# Antibody Fv variants against the FAD assembly factor SdhE

An aspartate near the start of an acidic helix was the most distinctive residue of this site on SdhE, the FAD assembly factor from an unclassified Phenylobacterium. In the starting model, both CDR-H2 and CDR-H3 of the antibody Fv converged on it, while the light chain lay against a basic helix and the arginine-rich loop that follows. All structures and outcomes described here are computational predictions, and none was measured in an experiment.

Target sequence: MTTQDDARLKKLKLRAWRRGFREADLILGPFADKHVPTFDPAELDWFEALLNQPDQDLYDWILERQATPSEFDGPLMSKLKAFRDEAHKGISPKGQAESGAGDQDG

Starting Fv: VH: QVQLVQSGAEVKKPGSSVKVSCKASGYTFTSYGISWVRQAPGQGLEWMGRIYPYSGDTNYAQKFQGRVTITADKSTSTAYMELSSLRSEDTAVYYCARPPEDSGSSGNLGYWGQGTTVTVSS VL: QSVLTQPPSASGTPGQRVTISCSGSSSLGDDFLVNWYQQLPGTAPKLLIYDDDKRPRGVPDRFSGSKSGTSASLAISGLQSEDEADYYCAAWDTSSYAIVFGGGIKLTVL

Here is the predicted structure of the unmutated complex.
């Protein structure tokens, strides 16, 4: 990685963490920390374009409240949605069992 | 062409409320948050809060929590800011604003209404 | 105790390059994104720079932004008389969950 590439990666991570939409930031931020360091140039371009989208639309695509536009639909969006599922396992994102999230054994 | 057109100037007495409207056009209203920012005479800019019109979710600056209510009407593409228990210190120009197309982050305010002057005097 | 600190004024002459500064407090964390607004007298603010160094569509490239650590700068090259305005930096402050603005800097073109 060149110094210019390092600066781009740092900026993309910061943009993922500091959108000012807490719920989206808590998914995109950790996702960027984990995956952006391994992205190729096309994946970086995809992620940057994704981060340029309106907060509400982006959040609703990730949560599958609205269909992902075809230009963003694909393996990386699927990976982001799977990351959302992993991030939420400790919280029990389904139904009435969310008090005491993830503690059916506890 | 994105436009945010605000309601006209208001003169209010202390203790009353004011409700300012912001009519949006030229874009998909539910895609962007709408922020409200005020500016007292000779002073700087002060962010008051924001609404996401699709969900109705709001976020208010702590200074205004309990006095400000921000709403949106999706059918008319109009956001509203209501400030209650008015004081002379609330005399200001009130702006609505939304993010630019170049960034969807509601931390960036790319389009602004023309401003609404609210004067609070006895 | 301002979260974003700007000097109160700056000046320059037509054709000059001027730089306007903004400093963030530690309350913004290790790093943050800075936006810049121009406000002409009697008008609404206008976004000049977002996310430290990006220009919105329609903003001339003689306006540029940069940031090093907690210090941000707006540079205006080829200064024009119509650049006489107030300039505000701003950032999303995650600790207060709000947009914070600097106090503004009055730029005079002599």
């Amino acid at each position: 990685m060149t110094t210019q590439d390092d600066a781009r990666l740092k900026k993309l991570k910061l943009r993922a963490w500091r959108r000012g939409f807490r719920e989206a930031d808590l998914i995109l931020g950790p996702f960027a920390d984990k995956h952006v360091p391994t992205f190729d140039p096309a994946e970086l371009d995809w992620f940057e374009a994704l981060l340029n989208q309106p907060d509400q639309d982006l959040y609703d695509w990730i949560l599958e409240r609205q269909a992902t536009p075809s230009e963003f639909d694909g393996p990386l969006m699927s990976k982001l949605k799977a990351f959302r599922d992993e991030a939420h396992k400790g919280i029990s994102p389904k139904g009435q069992a969310e008090s005491g999230a993830g503690d059916q054994d506890g | 062409q994105v436009q945010l057109v605000q309601s006209g100037a208001e003169v209010k007495k202390p203790g009353s409320s004011v409700k300012v409207s912001c009519k949006a056009s030229g874009y998909t209203f539910t895609s962007y948050g709408i922020s409200w920012v005020r500016q007292a005479p000779g002073q700087g800019l002060e962010w008051m809060g924001r609404i996401y019109p699709y969900s109705g979710d709001t976020n208010y600056a702590q200074k205004f929590q309990g006095r400000v209510t921000i709403t949106a009407d999706k059918s008319t593409s109009t956001a509203y800011m209501e400030l209650s228990s008015l004081r002379s210190e609330d005399t200001a120009v009130y702006y609505c604003a939304r993010p630019p197309e170049d960034s969807g982050s509601s931390g960036n305010l790319g389009y602004w209404g023309q401003g609404t002057t609210v004067t609070v005097s006895s | 105790q301002s979260v974003l600190t700007q000097p109160p004024s700056a000046s320059g002459t037509p054709g000059q390059r001027v730089t306007i500064s903004c400093s963030g407090s530690s309350s913004l964390g290790d790093d943050f994104l800075v936006n810049w607004y121009q406000q002409l007298p009697g008008t609404a603010p206008k976004l000049l720079i977002y996310d430290d160094d990006k220009r919105p569509r329609g903003v001339p490239d003689r306006f540029s932004g940069s940031k090093s650590g907690t210090s941000a700068s707006l540079a205006i090259s080829g200064l024009q008389s119509e650049d006489e305005a107030d300039y505000y930096c701003a950032a999303w402050d995650t600790s207060s969950y709000a947009i914070v603005f600097g106090g503004g800097i009055k730029l005079t073109v002599l």

Binder residues carry the prefix H: or L: for the heavy or light chain, and residues without a prefix belong to the target. Numbering is sequential along each chain and follows no antibody scheme. Each mutant was made from, and compared with, the baseline, meaning the best design up to that point.

## The light chain at the basic helix

L:Leu33Phe, in CDR-L1, was predicted to reduce binding. The leucine had rested against Lys11, Leu14 and Arg15, whereas the mutant could not be placed reliably on the target. A rigid aromatic ring may have been too bulky for a surface that accommodated a branched aliphatic side chain. The leucine was kept.

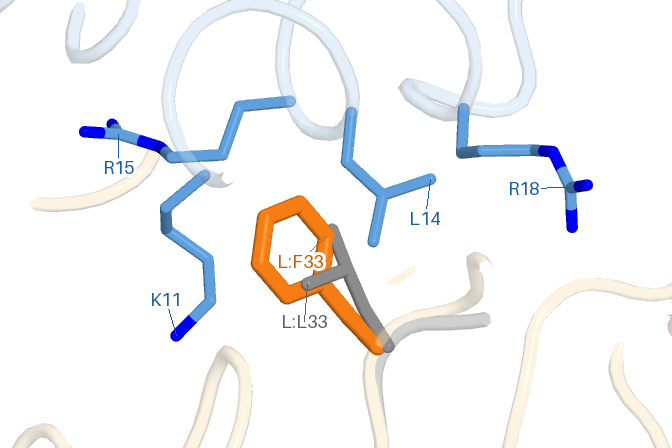
L:Leu33Phe laid onto the earlier design's pose, with the old side chain in gray, the new one in orange, and target residues Lys11, Leu14, Arg15 and Arg18 in blue. Throughout, dashed lines are the polar contacts of just the one model drawn; the description keeps to bonds found in a majority of the models.

L:Asp52Asn, in CDR-L2, made the binder far inferior to the baseline in predicted binding. The aspartate had packed against Lys11 and formed a salt bridge with it, and with asparagine no dependable binding mode emerged. Because the two side chains are nearly the same size, the loss of negative charge was the likely cause.

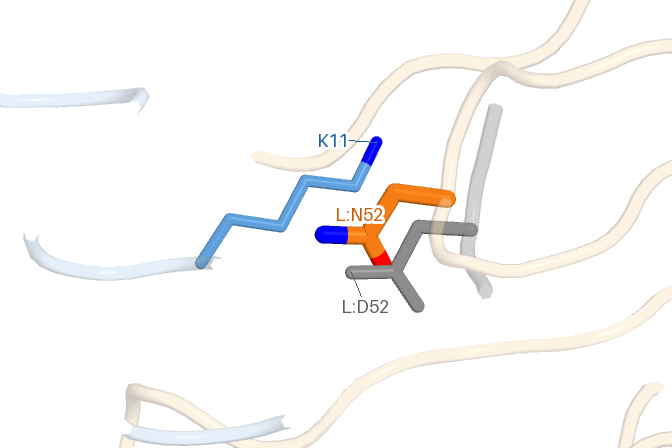
L:Asp52Asn beside target residue Lys11.

## The heavy chain around Pro54 and Asp55

With H:Tyr32Lys in CDR-H1, the target was predicted to be engaged less well than by the baseline. The tyrosine had lain against Pro54, a common pairing of an aromatic face with a proline ring. The mutant's position on the target was uncertain, but a flexible, charged lysine would plausibly be a poor substitute for that flat surface.

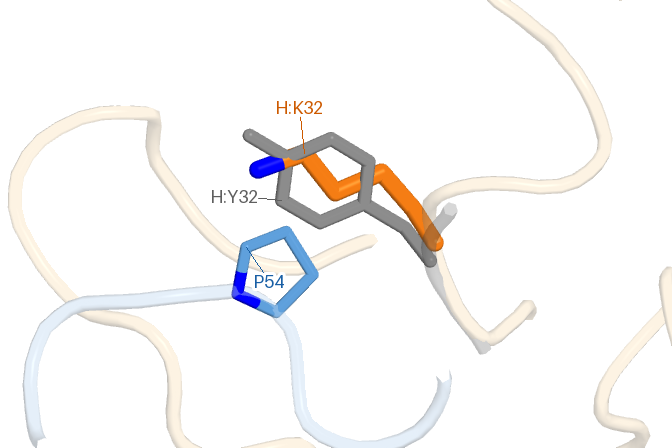
H:Tyr32Lys laid onto the earlier design's pose, with target residue Pro54.

When H:Ser105Pro was applied in CDR-H3, computed binding was reduced. The serine had donated a hydrogen bond to the backbone of Arg19, and the proline mutant gave no trustworthy complex. Proline has neither a hydroxyl nor a backbone NH, and it restricts loop geometry, so lost polarity or a distorted loop could have been responsible. The starting design remained the baseline.

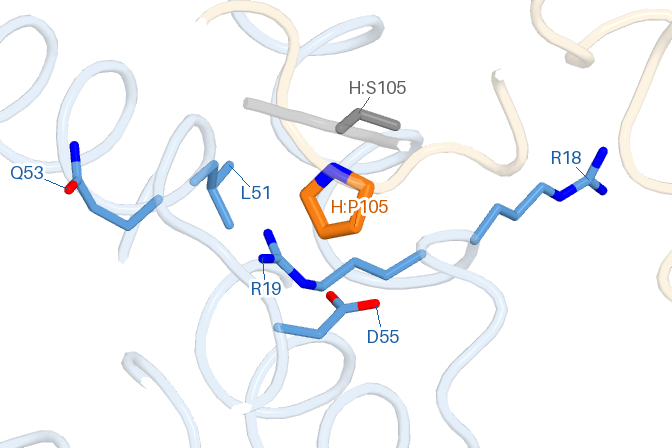
H:Ser105Pro among target residues Arg18, Arg19, Leu51, Gln53 and Asp55.

The predicted verdict on H:Asp102Asn, also in CDR-H3, was greatly improved binding. Both the old and the new side chain only grazed Asn52. Elsewhere, the salt bridges from L:Asp53 to Lys11 and from L:Lys54 to Glu48 disappeared, so the contacts did not explain the gain. Removing a charge that had no partner on the target may have lowered the cost of shedding water, or favored a better loop shape. This mutant became the baseline.

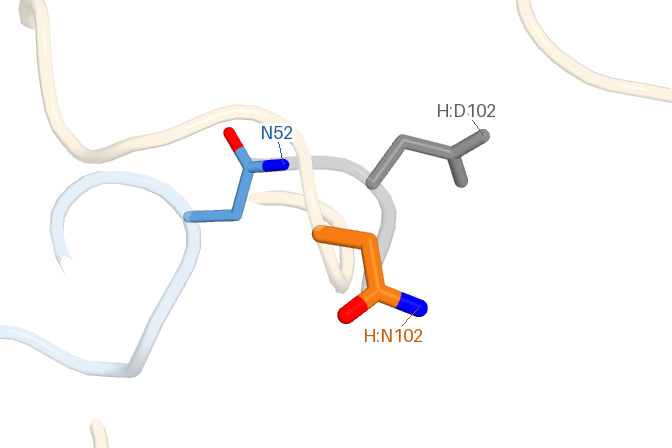
H:Asp102Asn next to target residue Asn52.

Introducing H:Ser55His into CDR-H2 left modelled binding about steady. The serine had made only marginal contact with Gln56, while the histidine reached far enough to form hydrogen bonds with Gln56 and Arg65. Such bonds often do little more than replace bonds to water, which may be why they brought no clear benefit. The replacement was not carried forward.

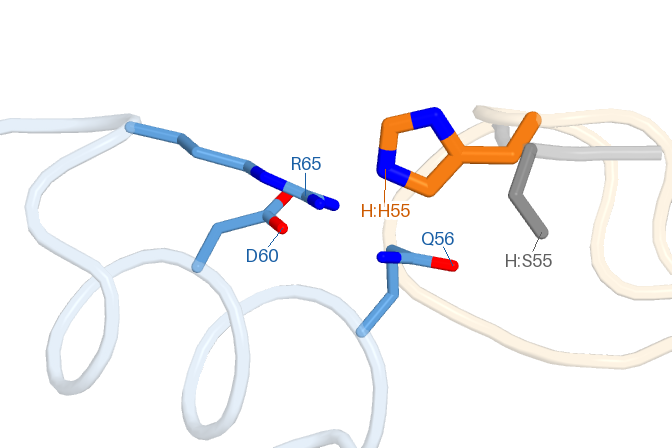
H:Ser55His with target residues Gln56, Asp60 and Arg65.

At the neighboring position, H:Tyr54Arg was predicted to enhance binding. The tyrosine had packed against Gln56 and Asp60. The arginine still lay along Gln56, but it also donated a hydrogen bond to that residue's backbone and formed salt bridges with Asp57 and Asp60. A guanidinium group appeared well matched to carboxylates a helical turn apart. In addition, H:Tyr52 came to rest on Gln56, and L:Lys54 regained its salt bridge with Glu48. The replacement joined H:Asp102Asn in the baseline.

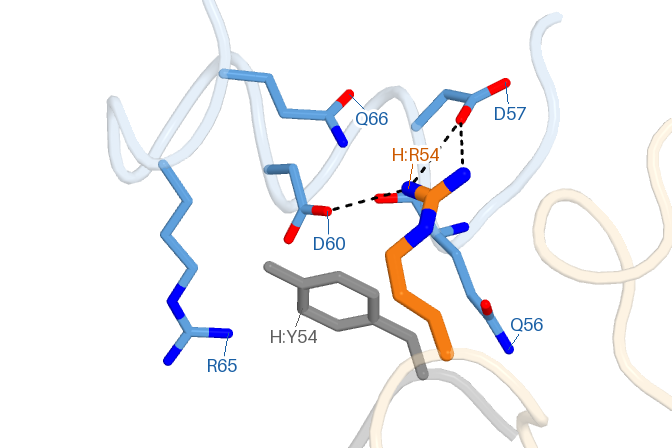
H:Tyr54Arg with target residues Gln56, Asp57, Asp60, Arg65 and Gln66.

H:Ser31Ile, in CDR-H1, left the binder roughly on par with the baseline in predicted affinity. The serine had touched Pro54 and formed a hydrogen bond with Asp57, whereas the isoleucine simply leaned on Asp57. The backbone hydrogen bond between H:Gly104 and Asn52 was also lost, as was the packing of H:Ser105 against Arg19. These contacts were apparently either dispensable or offset by the new packing. The serine was retained.

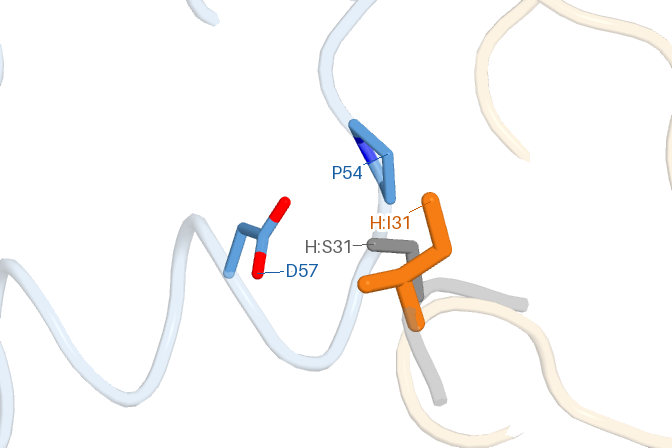
H:Ser31Ile beside target residues Pro54 and Asp57.

## The arginine-rich stretch and its surroundings

With L:Tyr97Val in CDR-L3, the target was expected to be engaged about as well as by the baseline. The tyrosine had packed against Arg22 and formed a hydrogen bond with its backbone. The shorter valine made no lasting contact, although the backbone of L:Asp51 gained a hydrogen bond to Lys11. The Arg22 contact therefore seemed not to be essential, but the valine offered no advantage and was not adopted.

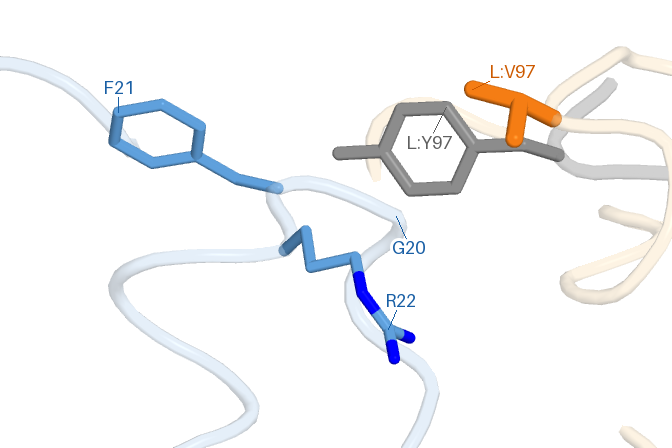
L:Tyr97Val with target residues Gly20, Phe21 and Arg22.

With H:Ser105Asp applied, predicted binding was essentially maintained. In this baseline the serine both packed against Arg19 and bonded to its backbone. The aspartate instead lay against Asp55 and formed a hydrogen bond with the backbone there, bringing like charges close together. Taken with the proline mutant, this suggested that the position needed a polar residue or an unconstrained backbone more than it needed the Arg19 bond. The baseline was unchanged.

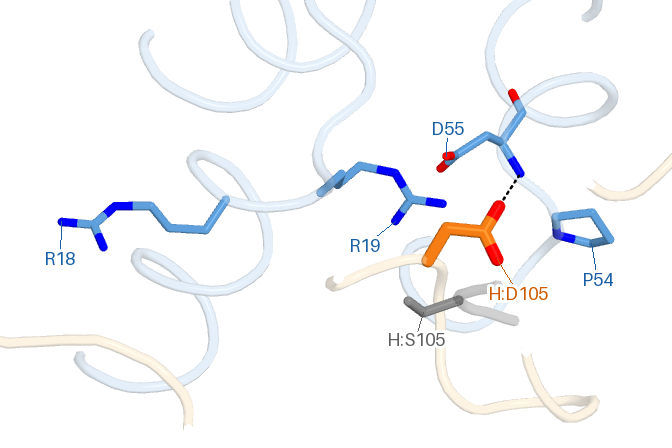
H:Ser105Asp among target residues Arg18, Arg19, Pro54 and Asp55.

The computed verdict on L:Asp51Arg, in CDR-L2, was improved binding. The aspartate had formed a salt bridge with Arg15, and the arginine packed against that same residue despite their shared positive charge. Meanwhile, H:Tyr52 lost its contact with Gln56, H:Ser105 its bond to the Arg19 backbone, and L:Lys54 its salt bridge with Glu48. Guanidinium groups can stack on one another, which may have contributed, but the contacts did not readily account for the result. The replacement was carried into the baseline.

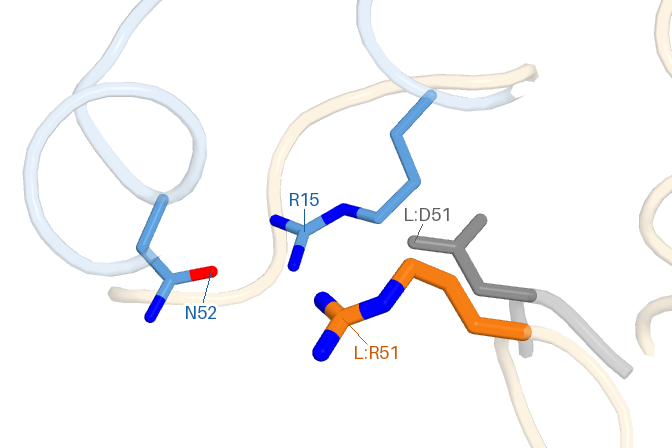
L:Asp51Arg with target residues Arg15 and Asn52.

Introducing H:Ser103Arg into CDR-H3 gave looser binding in the model. Serine and arginine alike only brushed Arg15 and Asn52, so no change in contacts explained the decline. A large cation near Arg15, with no acidic partner on the target, may have carried a cost without any return. The serine stayed.

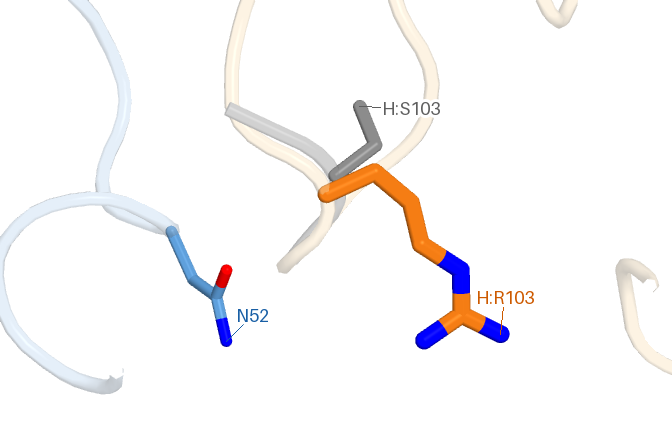
H:Ser103Arg near target residue Asn52.

## The acidic helix

H:Arg54Lys was predicted to reduce binding sharply. The lysine preserved the packing against Gln56 and the salt bridge with Asp60, but lacked the arginine's salt bridge with Asp57 and its hydrogen bond to the Gln56 backbone. A restored bond from H:Ser105 to the Arg19 backbone and new packing of L:Asp31 against Lys10 did not compensate. Since both tyrosine and lysine ranked below arginine, the position appeared to reward the broad hydrogen-bonding reach of guanidinium beyond bulk or charge alone.

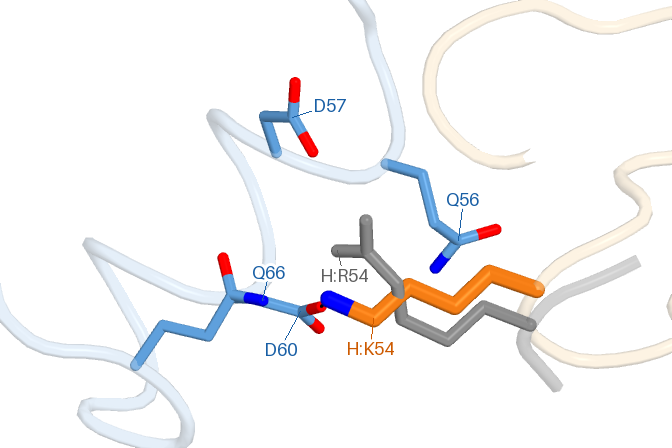
H:Arg54Lys with target residues Gln56, Asp57, Asp60 and Gln66.

H:Ser31Tyr made the binder markedly inferior to the baseline in computed binding. The tyrosine packed against Pro54 and Asp57, and the serine's hydrogen bond to Asp57 was gone. Isoleucine had given up the same bond without a clear penalty, although in an earlier baseline, so the size of the aromatic ring was the more plausible problem. The serine was again retained.

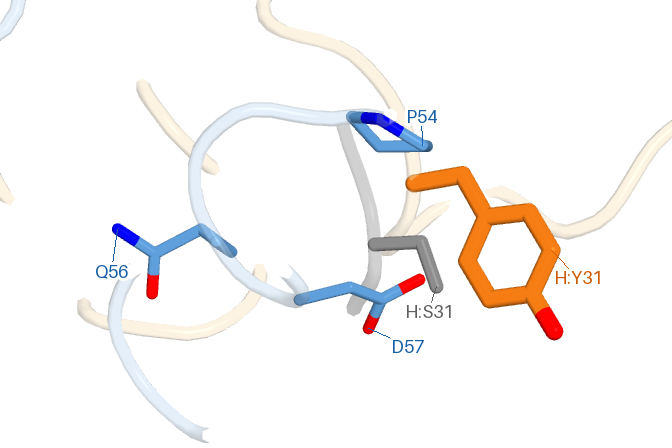
H:Ser31Tyr beside target residues Pro54, Gln56 and Asp57.

## CDR-L1 at Arg18

With L:Leu28Arg in place, the target was predicted to be held more weakly than by the baseline. The backbone of the leucine had formed a hydrogen bond with Arg18. The arginine had no persistent contact with the target, and L:Asp30 took up a salt bridge with Arg18 instead. Because the lost bond came from the main chain, the leucine side chain may have acted indirectly by supporting the shape of the loop. The replacement was not kept.

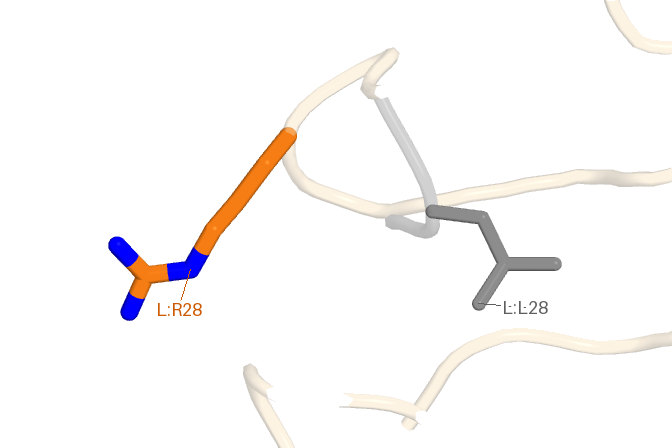
L:Leu28Arg with the old binder laid onto the new pose, where no target residue is close enough to be drawn.

## The interface as a whole

The best design was H:Tyr54Arg/H:Asp102Asn/L:Asp51Arg. It ranked far above the starting Fv in predicted binding, and its interface was modelled with confidence.

Final Fv: VH: QVQLVQSGAEVKKPGSSVKVSCKASGYTFTSYGISWVRQAPGQGLEWMGRIYPRSGDTNYAQKFQGRVTITADKSTSTAYMELSSLRSEDTAVYYCARPPENSGSSGNLGYWGQGTTVTVSS VL: QSVLTQPPSASGTPGQRVTISCSGSSSLGDDFLVNWYQQLPGTAPKLLIYRDDKRPRGVPDRFSGSKSGTSASLAISGLQSEDEADYYCAAWDTSSYAIVFGGGIKLTVL

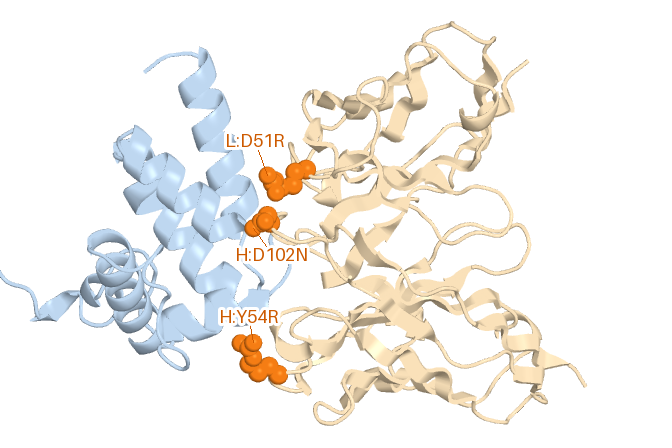
The whole final complex, with the target in pale blue, the binder in pale orange, and the side chains that differ from the start as orange spheres.

In this complex, H:Tyr52 and H:Ser105 formed hydrogen bonds with Asp55, H:Arg50 and L:Trp92 met Gly20, and L:Asp31 engaged Lys11, Leu14 and Arg18. Of these binder positions only H:105 was varied, so the importance of the others was not tested.

On the acidic side of the site, the predictions favored arginine at H:54 to span Asp57 and Asp60, tyrosine at H:32 against Pro54, and a side chain of modest size at H:31. In CDR-H3 they favored neutral asparagine over aspartate at H:102, and small polar residues at H:103 and H:105. On the basic helix they favored a carboxylate at L:52 for Lys11, leucine at L:33 against Leu14 and Arg15, and arginine at L:51, a preference that simple charge matching would have missed. H:55 and L:97 each tolerated the replacement tried.

The predictions argued most strongly against neutralizing L:Asp52, substituting lysine for H:Arg54, and placing tyrosine at H:31. They also disfavored phenylalanine at L:33, proline at H:105, and long basic side chains at H:32, H:103 and L:28.